# Tuning a nanobody against a GIY-YIG homing endonuclease

The target is a GIY-YIG homing endonuclease from Lachnospiraceae.

Target sequence: MANWYKNLYVGETAKGRERKIRHQVNRGRFLPGLYLITYAANEKDQLDIIESRYLVQKRVRNTLPEIIGVAFGYQEALEIVREIAEEAFENTGDCDFRHFLQSNTPRQSSGASNL

Starting nanobody, numbered sequentially rather than by an antibody scheme: QVQLQESGGGLVQPGGSLRLSCSASGSKFGFLIAGWYRQALGKQRELVANIIGSSNTYYIDSVKGRFTISRDNAKNMVYLQMNSLKPEDTAVYFCNALLRDPDRPVVYQDYWGQGTQVTVSS

Structure prediction before any mutation:
Amino acid sequence: MANWYKNLYVGETAKGRERKIRHQVNRGRFLPGLYLITYAANEKDQLDIIESRYLVQKRVRNTLPEIIGVAFGYQEALEIVREIAEEAFENTGDCDFRHFLQSNTPRQSSGASNL
Amino acid sequence: QVQLQESGGGLVQPGGSLRLSCSASGSKFGFLIAGWYRQALGKQRELVANIIGSSNTYYIDSVKGRFTISRDNAKNMVYLQMNSLKPEDTAVYFCNALLRDPDRPVVYQDYWGQGTQVTVSS
Repeated sequence: MANWYKNLYVGETAKGRERKIRHQVNRGRFLPGLYLITYAANEKDQLDIIESRYLVQKRVRNTLPEIIGVAFGYQEALEIVREIAEEAFENTGDCDFRHFLQSNTPRQSSGASNL
Repeated sequence: QVQLQESGGGLVQPGGSLRLSCSASGSKFGFLIAGWYRQALGKQRELVANIIGSSNTYYIDSVKGRFTISRDNAKNMVYLQMNSLKPEDTAVYFCNALLRDPDRPVVYQDYWGQGTQVTVSS
């Protein structure tokens, strides 16, 4: 089961479909045009955008970082990254998106992998 | 003021290669997101390639395997290596980047270069 950010960022065209998106992604399925915003896989970068079609690969699912946002279309995913950058700066005064996001989310004690 | 400057365009034969470069001047923060767009005559501007951070890349299907986006943070540069060029790649190529505005540090802004012409013809 994927790890979901408590305050998930949802792109405008994805609003109203969050439950279906979560259901499909948790089952290792994709939706056409769906992109995921995650913490970056390497520790030097902050965020990644990942096309959901790669979730059909078990290796990708097993290494998928926490999902921060969902969007239909790559451009909508980029807008979410911009939104996170603005909020992180407004709240912390720097560009440390991981710190900003992690300080607003309890540890994944209710995470899907351990229900 | 931040300015993006493209270079490396030109005339090339089909199957040839070009390397486009984009430099940002006036920014202290570097690129958070950088990408290349193109606009062919009579067409809308389209995304070609994008990079987030150091290695998270995206390409449209028509250029996958032929084009490579990269960045050099030390030089504040973004590159587009274009191989196996085809006549349909003929367009004006624009650099786009999301950067902090040094005059408004709480706001990220998109910046665009002025474009560089790439022409692929025999």

Every structure and binding outcome here is a computed prediction, with nothing measured.

## CDR2 beside the target's D45 loop

Problem: What happens to affinity when G53->D enters the binder?

Solution: Predicted affinity falls. Glycine only grazes target D45. Aspartate gains a hydrogen bond to the backbone of target Q46 but presses its negative charge against target D45, and that repulsion probably outweighs the gain. The starting design remains the incumbent, the best so far.

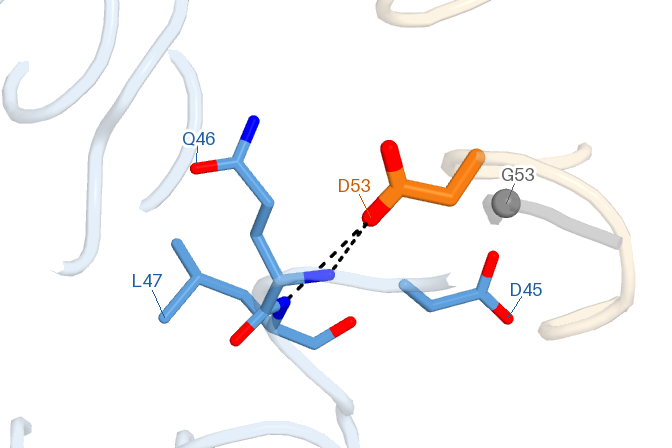
G53->D near target D45, Q46 and L47, with the old residue gray, the new one orange and the target's residues blue. In every panel, a dashed line is a polar contact in that particular model; the description keeps to bonds found in a majority of the models.

Problem: Does S54->R help or harm binding?

Solution: It is predicted to harm it. Serine hydrogen-bonds to target D45 through both backbone and side chain. Arginine keeps only the backbone bond and brings its positive charge near target K44. Either change could explain the decline.

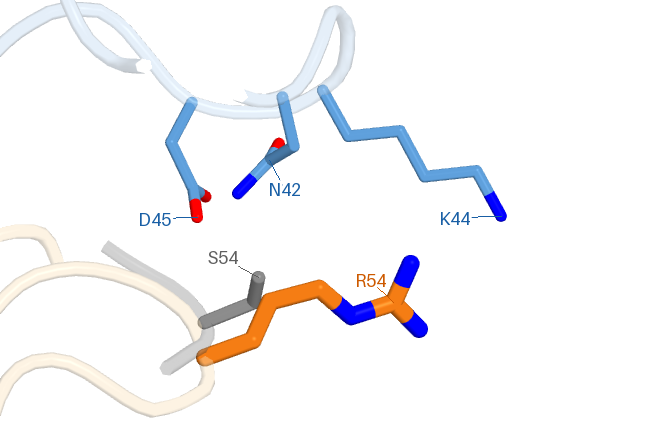
S54->R beside target N42, K44 and D45.

## CDR3 and the target's strand and helix

Problem: Is the P105->L design going to bind worse?

Solution: No, it is expected to bind about equally. This CDR3 proline has no lasting contact with the target, and leucine merely skims target F89 and G93, probably burying too little surface to matter. The incumbent stays.

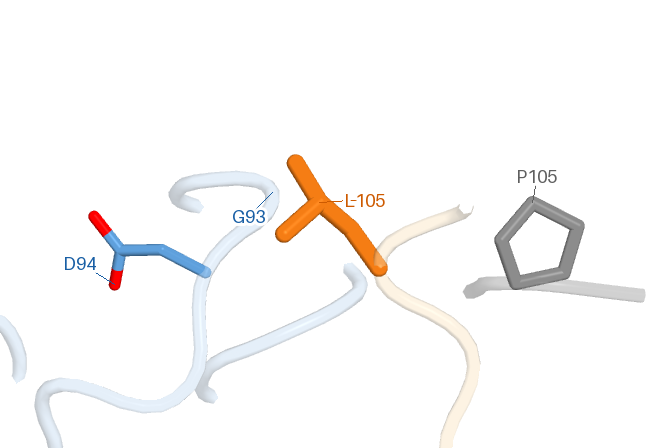
P105->L near target G93 and D94, with the old binder overlaid on the new pose.

Problem: How does N56->D + Y108->D affect affinity?

Solution: Computed affinity decreases sharply. In CDR2, D56 keeps asparagine's hydrogen bond to the backbone of target I49 but sets a like charge against target D48. In CDR3, D108 gives up tyrosine's packing against target A85 and C95. Both look costly, and their effects cannot be separated.

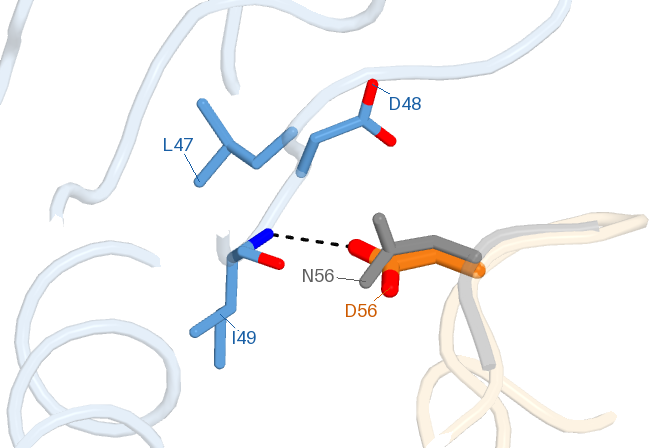
N56->D alongside target L47, D48 and I49.

Problem: Is the N56->H design a stronger binder than the incumbent, or a weaker one?

Solution: A much weaker one, by prediction. Asparagine rests against target D48 while bonding to the backbone of target I49. With histidine, no reliable binding arrangement emerges. Its ring may fit poorly along this strand, but there are no trustworthy contacts to confirm that.

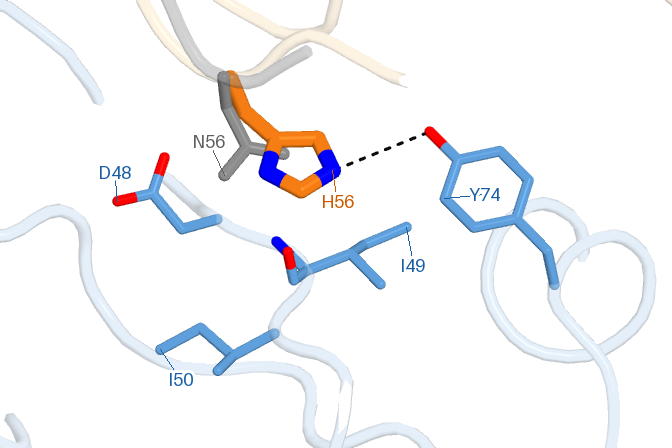
N56->H among target D48, I49, I50 and Y74.

Problem: If you try D110->A, what should you anticipate?

Solution: A decline in predicted binding. The binder's D110 forms a salt bridge with R82 on the target's helix. Short, uncharged alanine makes no dependable contact, so the missing charge pair is the likely cause.

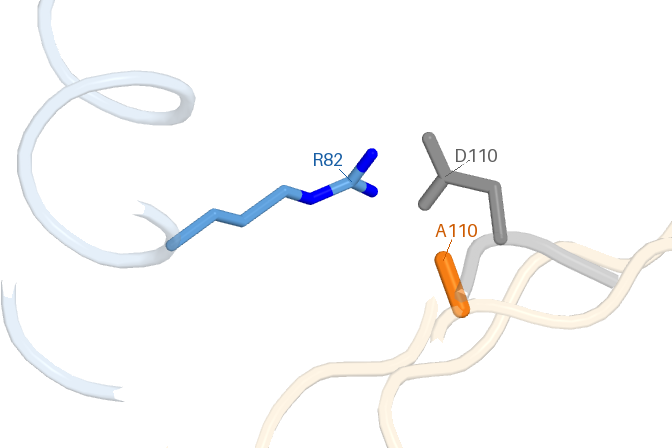
D110->A opposite target R82.

## Around the target's helix and its neighbouring loop

Problem: What happens to affinity with S54->T + L98->F?

Solution: Predicted affinity rises, and this design becomes the incumbent. Threonine preserves serine's hydrogen bonds to target D45 and, with its extra methyl group, also packs against it. In CDR3, phenylalanine lies against target R82, which leucine hardly reaches. Either swap, or both, could supply the gain.

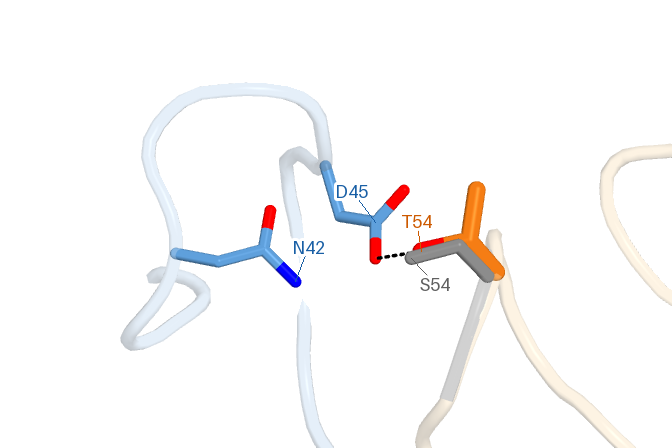
S54->T beside target N42 and D45.

Problem: Does I33->F + N50->L help or harm?

Solution: It harms modelled binding badly. The binder's I33, in CDR1, nestles against target L78, V81 and R82, while its N50 contacts target Y74 and L78 and hydrogen-bonds to that tyrosine. The new design cannot be placed with confidence. Crowding and a lost hydrogen bond are both plausible causes.

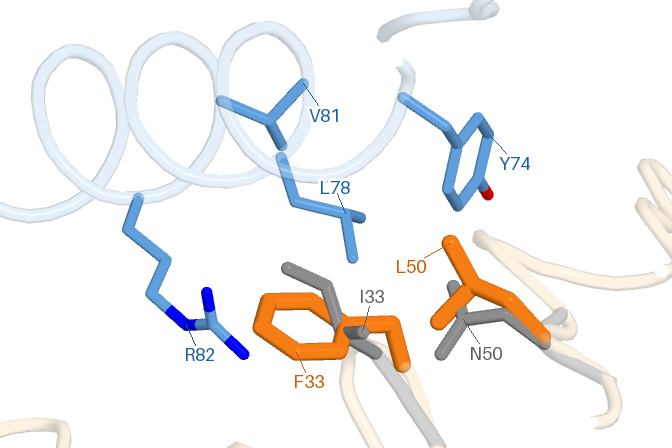
I33->F + N50->L overlaid on the earlier design's pose, with target Y74, L78, V81 and R82.

Problem: Will the N50->M design bind worse?

Solution: Yes, it is predicted to bind far worse, and its position on the target becomes uncertain. Methionine, like leucine, lacks the amide that bonds to target Y74. This suggests the site needs a compact polar group, even with hydrophobic neighbours.

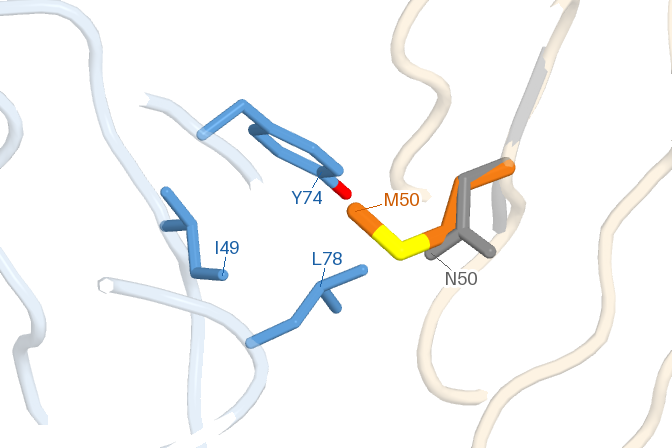
N50->M superimposed on the earlier design's pose, near target I49, Y74 and L78.

Problem: What effect does I52->Y have on affinity?

Solution: Expected affinity decreases steeply. This CDR2 isoleucine fits against target I49 and L78, spanning strand and helix. Tyrosine yields no convincing complex, perhaps because its large ring and hydroxyl do not suit that hydrophobic space.

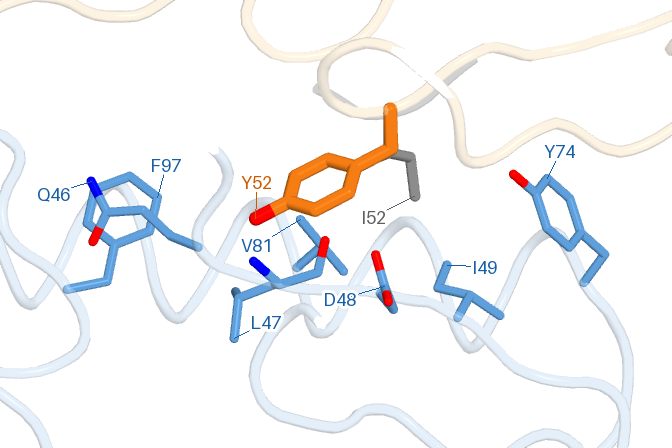
I52->Y laid onto the earlier design's pose, with nearby target residues including I49, Y74, V81 and F97.

## CDR2 along the target's strand

Problem: Does N56->S make a stronger binder than the incumbent, or a weaker one?

Solution: A far weaker one, as computed. Serine still touches target D48 and even hydrogen-bonds to it, but asparagine's bond to the backbone of target I49 disappears. Hydrogen bonds are apparently not interchangeable here, and the one to the strand's backbone may be what holds CDR2 in place.

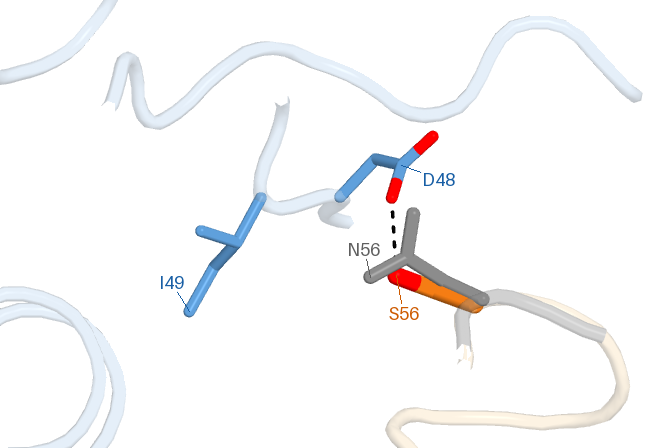
N56->S beside target D48 and I49.

## CDR3 along the target's helix, from R82 to F89

Problem: What would you anticipate from F98->I?

Solution: A decline in modelled binding. Isoleucine contacts target R82 just as phenylalanine does, and the binder's N96 gains a hydrogen bond to that arginine. The contacts do not explain the loss.

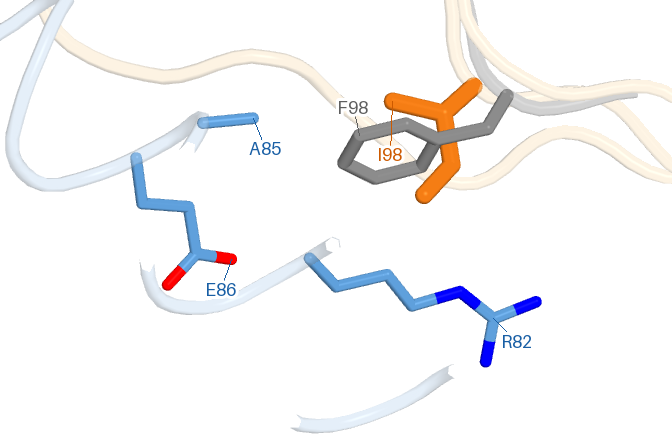
F98->I facing target R82, A85 and E86.

Problem: What happens to affinity when F98->L + V107->T is introduced?

Solution: Predicted affinity holds steady. Leucine loosens the contact with target R82, while binder position 107 only brushes target F89 before and after. F98 therefore seems dispensable, hinting that T54 matters in the earlier gain, though T107 could be compensating here. The incumbent keeps F98 and V107.

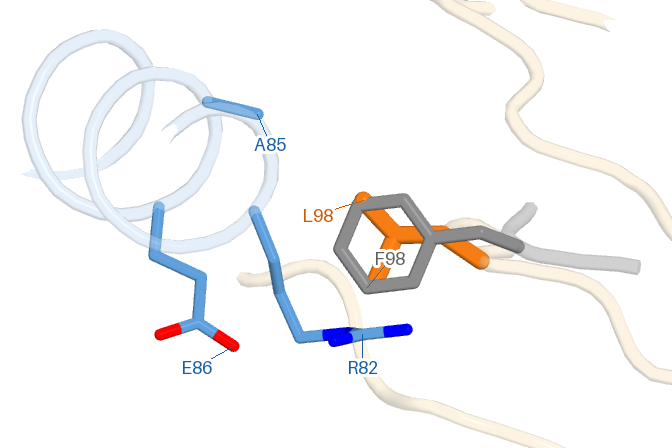
F98->L facing target R82, A85 and E86.

Problem: Does P105->N help or harm binding?

Solution: It helps predicted binding, and the swap joins the incumbent. Proline and asparagine both make only glancing contact with target F89, but the binder's V107 now settles against that ring. The loop may have shifted. Since leucine here makes little difference in the starting design, simply removing proline may not be enough.

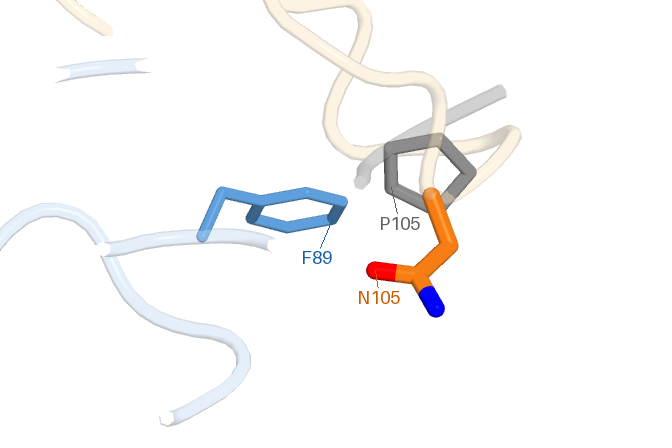
P105->N near target F89.

Problem: Is the V107->P design going to bind worse?

Solution: No, it is expected to bind better, and it becomes the incumbent. Both residues rest on target F89. Elsewhere, binder L32 gains contact with target V81 and binder I33 with target R82, while binder R100 leaves target F89 and binder Y108 leaves target A85. These trades give no clear explanation, though proline may stiffen CDR3 in a useful shape.

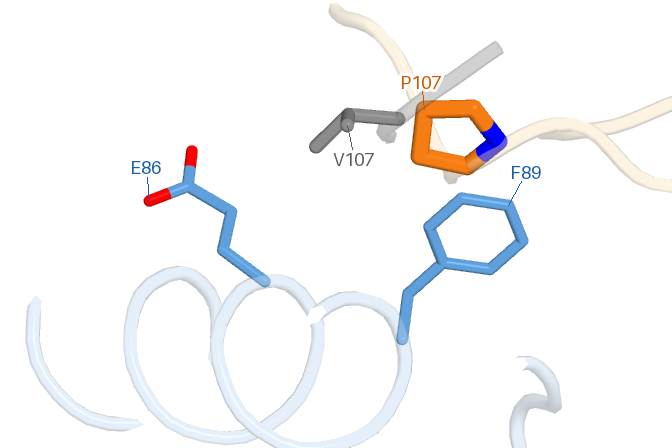
V107->P near target E86 and F89.

## CDR1 and CDR2 across helix and strand

Problem: How does L32->R + N56->L affect affinity?

Solution: Computed affinity decreases greatly, so the incumbent stands. The binder's L32 covers hydrophobic target V81 and F97, whereas arginine finds no stable partner. L56 touches target D48 and I49 but cannot make asparagine's hydrogen bond to the strand. Other contacts also vanish, including the bond from binder S55 to target N42. Neither swap can be singled out.

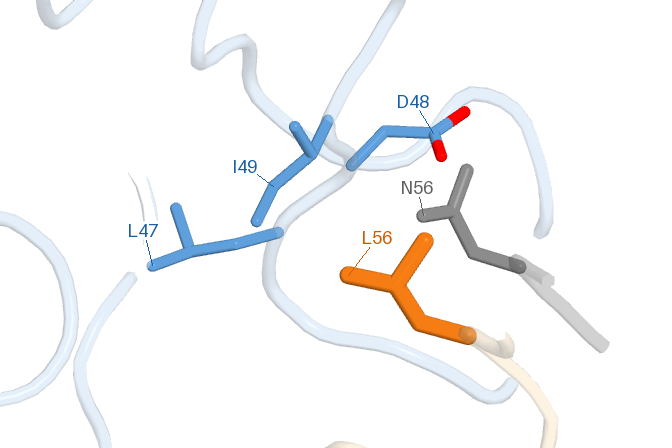
N56->L alongside target L47, D48 and I49.

## The whole interface

The best design carries S54->T + L98->F + P105->N + V107->P. It is predicted to bind far better than the starting nanobody, with a confidently modelled interface.

Final sequence: QVQLQESGGGLVQPGGSLRLSCSASGSKFGFLIAGWYRQALGKQRELVANIIGTSNTYYIDSVKGRFTISRDNAKNMVYLQMNSLKPEDTAVYFCNAFLRDPDRNVPYQDYWGQGTQVTVSS

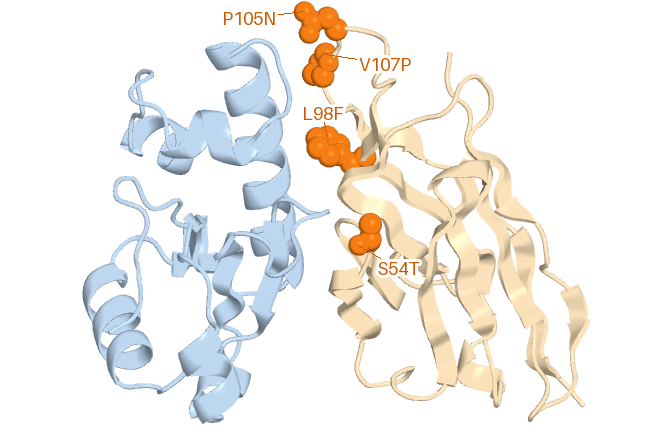
The final complex, with the target pale blue, the binder pale orange and the side chains that differ from the start as orange spheres.

The predictions favor a hydrophobic centre, with binder L32, I33 and I52 covering target I49, L78, V81 and F97. Beside it, binder L47 and Y58 meet target Y74, and binder Y37 hydrogen-bonds to target Q75, although those binder positions go untested.

In CDR2, they favor compact, neutral hydrogen-bonding side chains: N50 for target Y74, N56 for the backbone of target I49, and a small hydroxyl-bearing residue such as T54 for target D45.

In CDR3, they favor an acid at 110 to pair with target R82, and N105 and P107 beside target F89. The aromatic F98 lies against target R82 and A85, and Y108 against target C95 and F97, though the need for each ring is less certain.

The predictions argue against an acid at binder position 53, arginine at 54, a bulky ring at 52, isoleucine at 98 and losing the salt bridge at 110. Charges at 32, 56 and 108 are also suspect, but appear only in paired swaps. Above all, they favor keeping the binder's N50 and N56, since every design that replaces either is predicted to bind far worse.